Mutating a minibinder against the phosphocarrier protein HPr

The target is the phosphocarrier protein HPr from Mollicutes.

Target sequence: MAKFSAIITDKVGLHARPASVLAKEASKFSSNITIIANEKQGNLKSIMNVMAMAIKTGTEITIQADGNDADQAIQAIKQTMIDTALIQG

Starting binder sequence: SVRELAELEIDGYVVEIQRDEEPDAVAVLVYPVAARDRPHNYEVLFFEPAKTEEEALEKAKEFIRRRQ

Predicted complex (target, then binder):
């Protein structure tokens, strides 16, 4: 199991465009990948789950991956969040 | 997991249609072509669930038509 935490710094929050990008990236991995925020959790591989969480700017999120490629998944997802400016690098 | 069913360009807009498997749903996103290479600067203009790819495409076309 691998995980990381960060604060959403995008001024609009985790909106549909970055949510789509993250779901596509997460779907490349076999690990179960969970996003946790505001005492809710969702499947990061599901754009509908992520959008339903309504994650706003300033929210601390945690991404957990559990599976054979968990370390790779976490590194890729962290980089994707940095590349889309959802979090600071 | 999500998988992409289609990505189209219609009248200066990108239309992305994706299949979500849990819940089992289709999602459609519409944003300007200019935003395609700028993932952090543009919120999508239209995001809706749909039951089928056909329904998703019709929703996107209706949205785009209203903006012209």
């Amino acid at each position: 199991m691998a995980k990381f935490s960060a604060i959403i710094t995008d001024k609009v929050g985790l909106h549909a465009r970055p949510a789509s990008v993250l779901a596509k990236e997460a779907s490349k991995f076999s690990s179960n990948i969970t996003i946790i925020a505001n005492e809710k959790q969702g499947n990061l591989k599901s754009i509908m789950n992520v959008m339903a969480m309504a994650i706003k700017t300033g929210t601390e999120i945690t991404i957990q991956a559990d599976g054979n490629d968990a370390d790779q998944a976490i590194q890729a997802i962290k980089q994707t969040m940095i590349d889309t400016a959802l979090i600071q690098g | 997991s999500v998988r992409e069913l289609a990505e189209l360009e219609i009248d200066g807009y990108v239309v992305e249609i994706q299949r979500d498997e849990e819940p089992d749903a289709v999602a459609v996103l519409v944003y300007p072509v200019a935003a395609r290479d700028r993932p952090h600067n543009y919120e999508v203009l239209f995001f809706e669930p749909a039951k089928t790819e056909e329904e998703a495409l019709e929703k996107a076309k209706e949205f785009i038509r209203r903006r012209q």

All the structures and effects on binding described here come from computer predictions, not laboratory measurements.

Round 1 tries A25L, which is predicted to preserve affinity. Neither alanine nor leucine makes steady contact with HPr from this spot on the binder's third strand. The starting design remains the incumbent, meaning the best design so far.

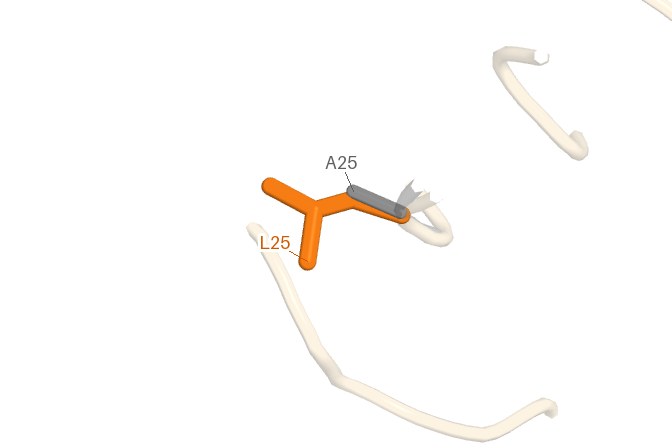
A25L, with the old side chain gray and the new one orange; target residues, blue in close-ups, are too distant to be drawn here. Throughout, dashed lines are the polar contacts of just the one model drawn; the text goes by what most predictions agree on, which may be fewer bonds.

Round 2 concerns E4D and V44L, and predicted binding holds, so neither is kept. The shorter aspartate on the first strand loses the salt bridge to HPr's K24. In a loop, leucine 44 touches the target's A16, where valine also touched R17. New contacts, including those of binder Y42 with target D10 and V12, may compensate.

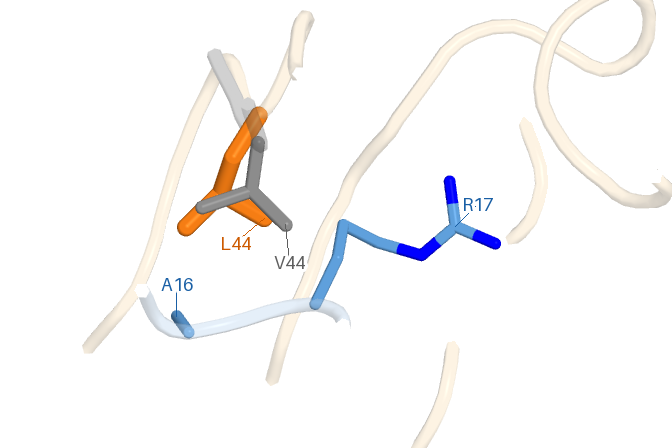
V44L beside target residues A16 and R17.

In round 3, the variant with A35E and H40P is modelled to bind about as well as the incumbent, which stays. Loop residue 35 hydrogen-bonds to HPr's R17 through its backbone, with either side chain. Proline 40 rests against the target's R17 and T84, where histidine met T84 and A85.

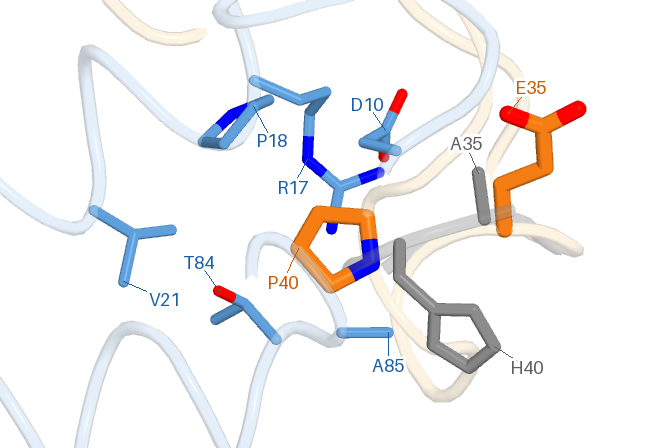
H40P and A35E with target residues D10, R17, P18, V21, T84 and A85.

Round 4's Q18L is expected to make the binder tighter, and it is carried forward. Glutamine on the second strand hydrogen-bonds to HPr's S20, whereas leucine only grazes the target's S20, K24 and I47. A nonpolar side chain may suit the space beside that isoleucine and the lysine's carbon chain, though such light contacts are thin evidence.

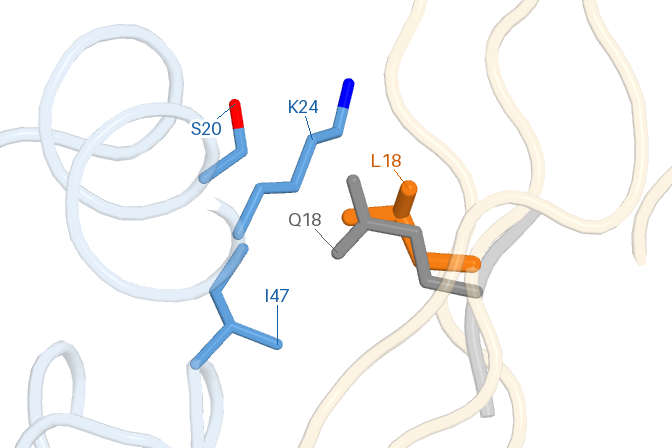
Q18L with target residues S20, K24 and I47.

With P23A and A25L in round 5, the predicted grip is tighter than before, and both mutations join the incumbent. Loop residue 23 still touches HPr's M48, and leucine 25 now reaches that methionine, which alanine did not. A25L alone made no such contact in round 1. Perhaps removing the rigid proline lets the leucine settle into place, but Q18L has also arrived since, so the credit cannot be assigned.

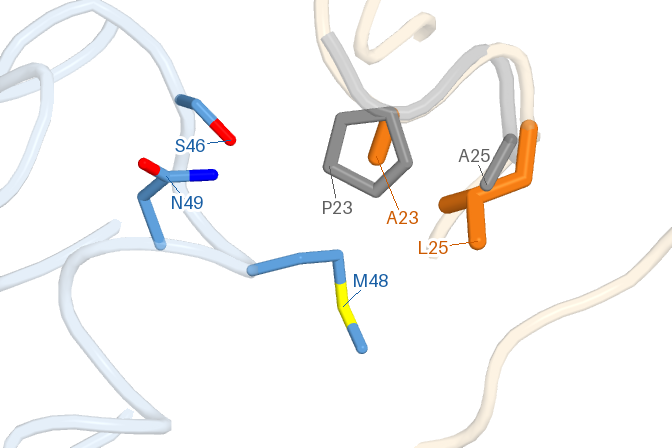
P23A and A25L with target residues S46, M48 and N49.

Introduced in round 6, Y42P and F47Y produce a loss in computed binding and are dropped. Phenylalanine 47, on the binder's fourth strand, lies against a hydrophobic patch formed by HPr's A16, I47, M48 and M51. Tyrosine loses touch with M48 in that patch, while proline at loop position 42 gives up a backbone hydrogen bond to target H15. Either could be responsible.

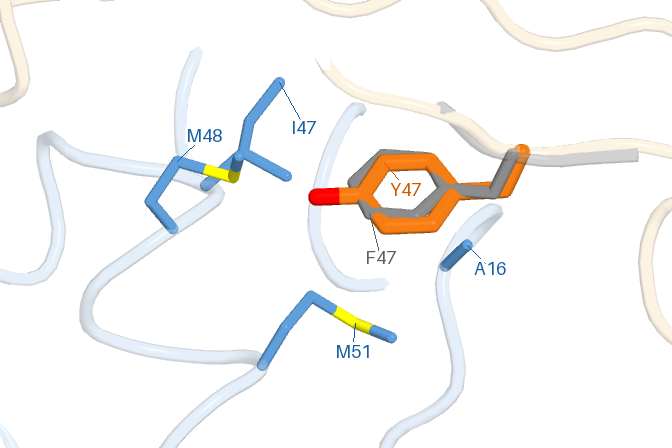
F47Y with target residues A16, I47, M48 and M51.

Round 7 pairs A35E with D37N, and the prediction is unchanged affinity, so the incumbent stands. The backbone bond from residue 35 to HPr's R17 survives again, and loop residue 37 has no lasting contact in either form.

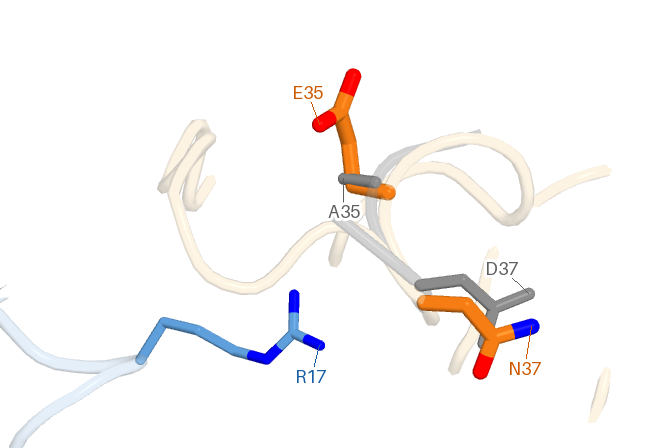
A35E and D37N with target residue R17.

For E22V and R36A in round 8, modelled binding holds steady and neither is adopted. Valine 22 keeps the glutamate's contact with HPr's S46 and adds target N43, while binder S1 loses its backbone bond to target K45. Alanine 36 bonds to HPr's R17 just as arginine did, through the loop's backbone.

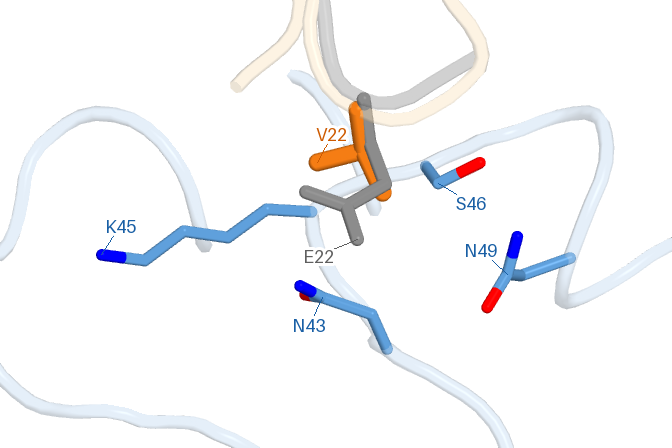
E22V with target residues N43, K45, S46 and N49.

Round 9's variant, carrying E43V and F47L, is predicted to be a weaker binder than the incumbent. Leucine 47 retains HPr's A16 and M51 but misses I47 and M48, and valine 43 loses the glutamate's faint contact with target H15. Poorer coverage of the hydrophobic patch is a plausible cause, although the mutations are not tested separately.

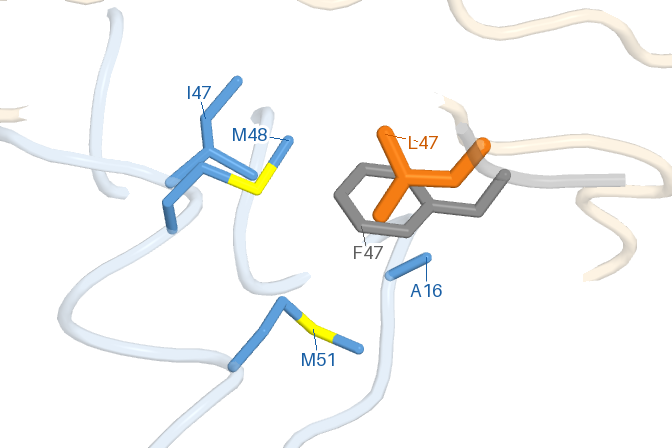
F47L with target residues A16, I47, M48 and M51.

In round 10, N41R and F47I are expected to loosen binding. Isoleucine 47 reaches only A16 of the target's patch, suggesting that a branched side chain cannot cover the same ground as a flat ring. Arginine 41 also loses the asparagine's glancing contacts with HPr's D10, T84 and A85, so the blame may be shared.

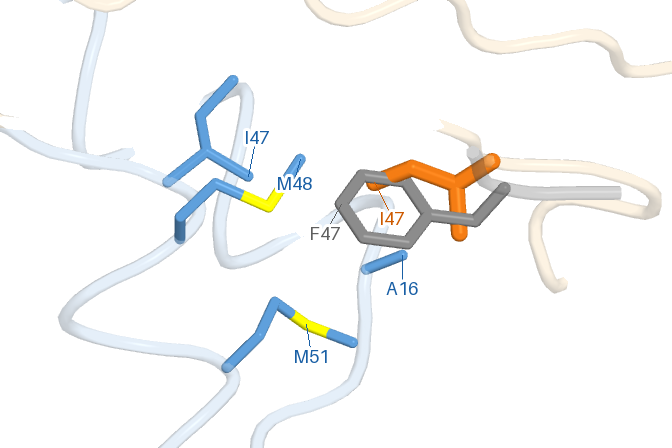
F47I with target residues A16, I47, M48 and M51.

With L29E in round 11, the computed grip is looser than before. Leucine on the third strand sits against HPr's A16, and glutamate trades that contact for a hydrogen bond to target S20. Binder V44 also slips off the same alanine. The new bond probably cannot repay the cost of drawing a polar group out of water and losing nonpolar packing.

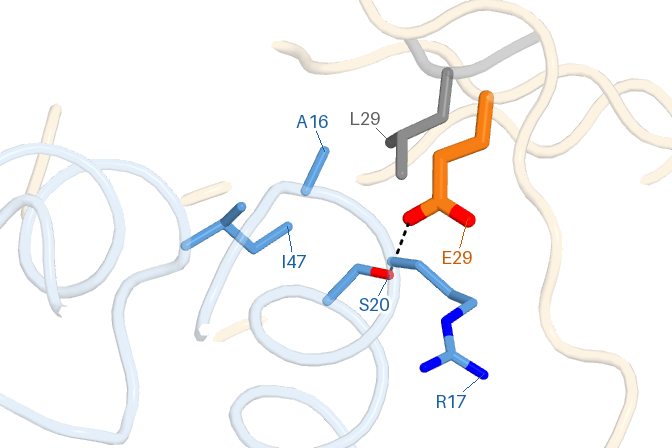
L29E with target residues A16, R17, S20 and I47.

Added to the incumbent in round 12, E4D and Y42E produce a gain in predicted binding, and both are kept. Aspartate 4 lies against HPr's K24 and forms a salt bridge, where glutamate had come to merely brush it. Residue 42 keeps its backbone bond to target H15, while binder H40 gains one to that histidine and also meets target R17. E4D lost the salt bridge in round 2, so its effect seems to depend on context, and neither mutation can claim the gain alone.

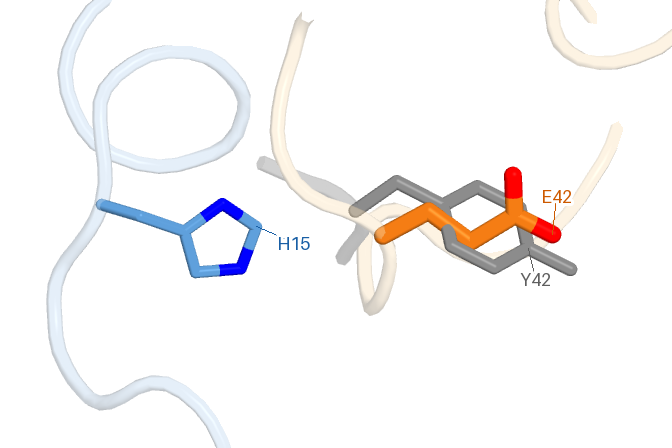
Y42E beside target residue H15.

Round 13 tries L29Q, which is predicted to lower affinity. Like glutamate, glutamine leaves HPr's A16 and hydrogen-bonds to its S20. Since glutamine is neutral, charge alone cannot explain both results, and the position more likely needs a hydrophobic side chain.

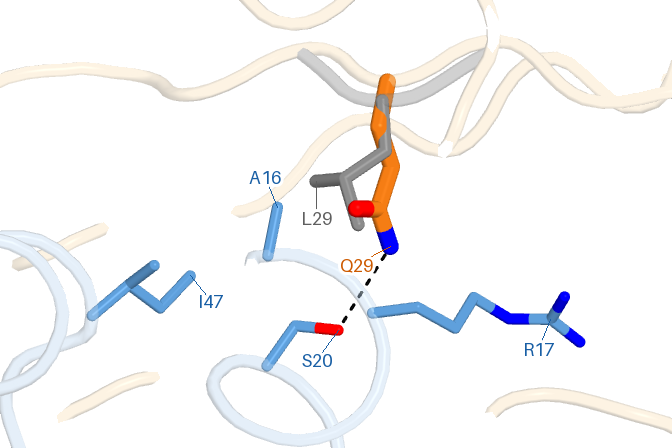
L29Q with target residues A16, R17, S20 and I47.

Round 14 turns to R36A with F47Y, and modelled binding worsens. Residue 36 keeps its backbone bond to HPr's R17, but tyrosine again loses target M48, and binder H40 and E42 lose their bonds to target H15. R36A was part of a neutral pair in round 8, so suspicion falls on the tyrosine, whose hydroxyl may fit the nonpolar patch poorly.

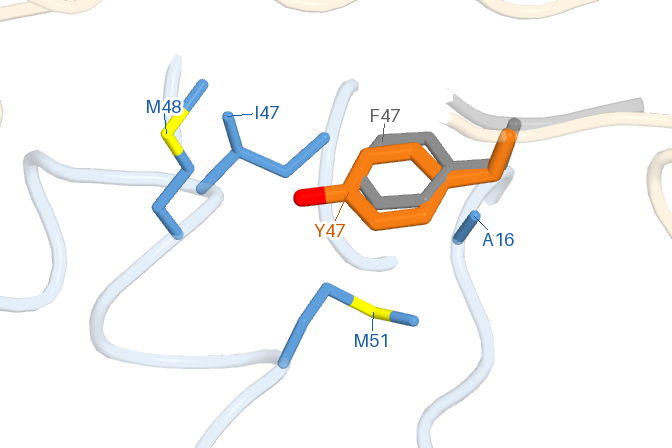
F47Y beside target residues A16, I47, M48 and M51.

The L25F variant of round 15 is predicted to be a far weaker binder than the incumbent. Leucine rests on HPr's M48, whereas phenylalanine finds no stable contact. Binder D20 also loses its packing against target I47, and the backbone bonds to target H15 disappear, suggesting that the bulky ring unsettles the wider interface.

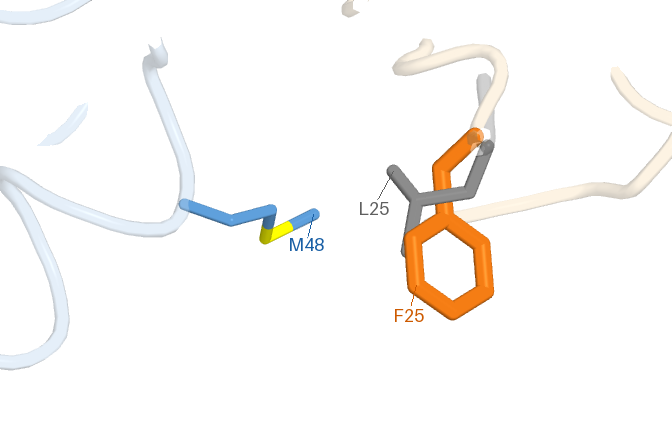
L25F beside target residue M48.

In round 16, D20W and E42Y are expected to make the binder far looser. In the incumbent, aspartate 20 on the second strand hydrogen-bonds to HPr's S46 and to the backbone of its I47 and M48, at the start of a helix, where a small negative side chain is a natural fit. Residue 42 bonds to target H15. The variant cannot be placed reliably on HPr, so its contacts are unknown. Tryptophan is the likelier culprit, since earlier incumbents carried tyrosine 42, but it is not tested alone.

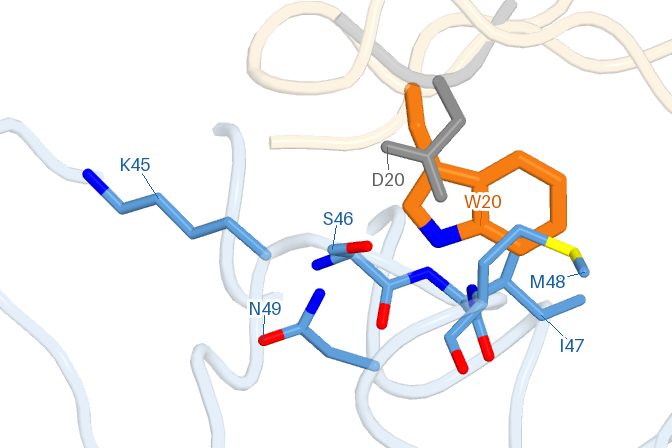
D20W laid onto the earlier design's pose, with target residues K45, S46, I47, M48 and N49.

The best design overall is the incumbent from round 12, carrying E4D, Q18L, P23A, A25L and Y42E. It is predicted to bind far better than the start, with a confidently modelled interface.

Final binder sequence: SVRDLAELEIDGYVVEILRDEEADLVAVLVYPVAARDRPHNEEVLFFEPAKTEEEALEKAKEFIRRRQ

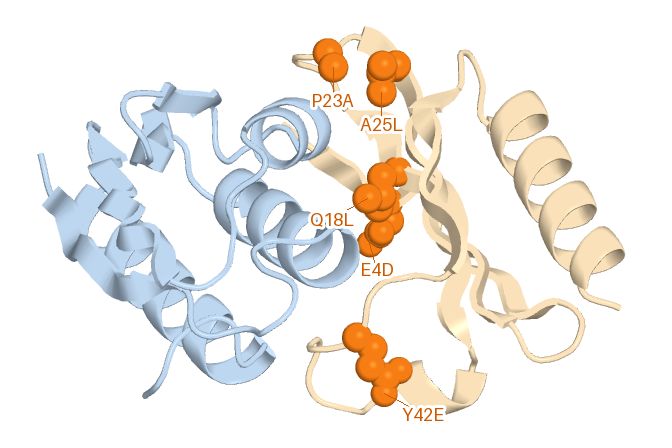
The final complex, with HPr pale blue, the binder pale orange and side chains that differ from the start as orange spheres.

The predictions favor a binder that covers HPr's A16, I47, M48 and M51 with well-fitted hydrophobic side chains: phenylalanine at binder position 47 and leucines at 25 and 29, accompanied by alanine 23 and leucine 18. Around that core, the favored design has aspartate 20 at the helix start beside target S46, and acidic residues at 4 and 16 facing target K24. Binder loop positions 35, 36 and 42 hold the target's R17 and H15 through their backbones and appear more tolerant of side chain changes, though proline at 42 loses its bond. The predictions argue against polar residues at 29, tyrosine or smaller aliphatic residues at 47, and bulky rings at 25 and probably 20.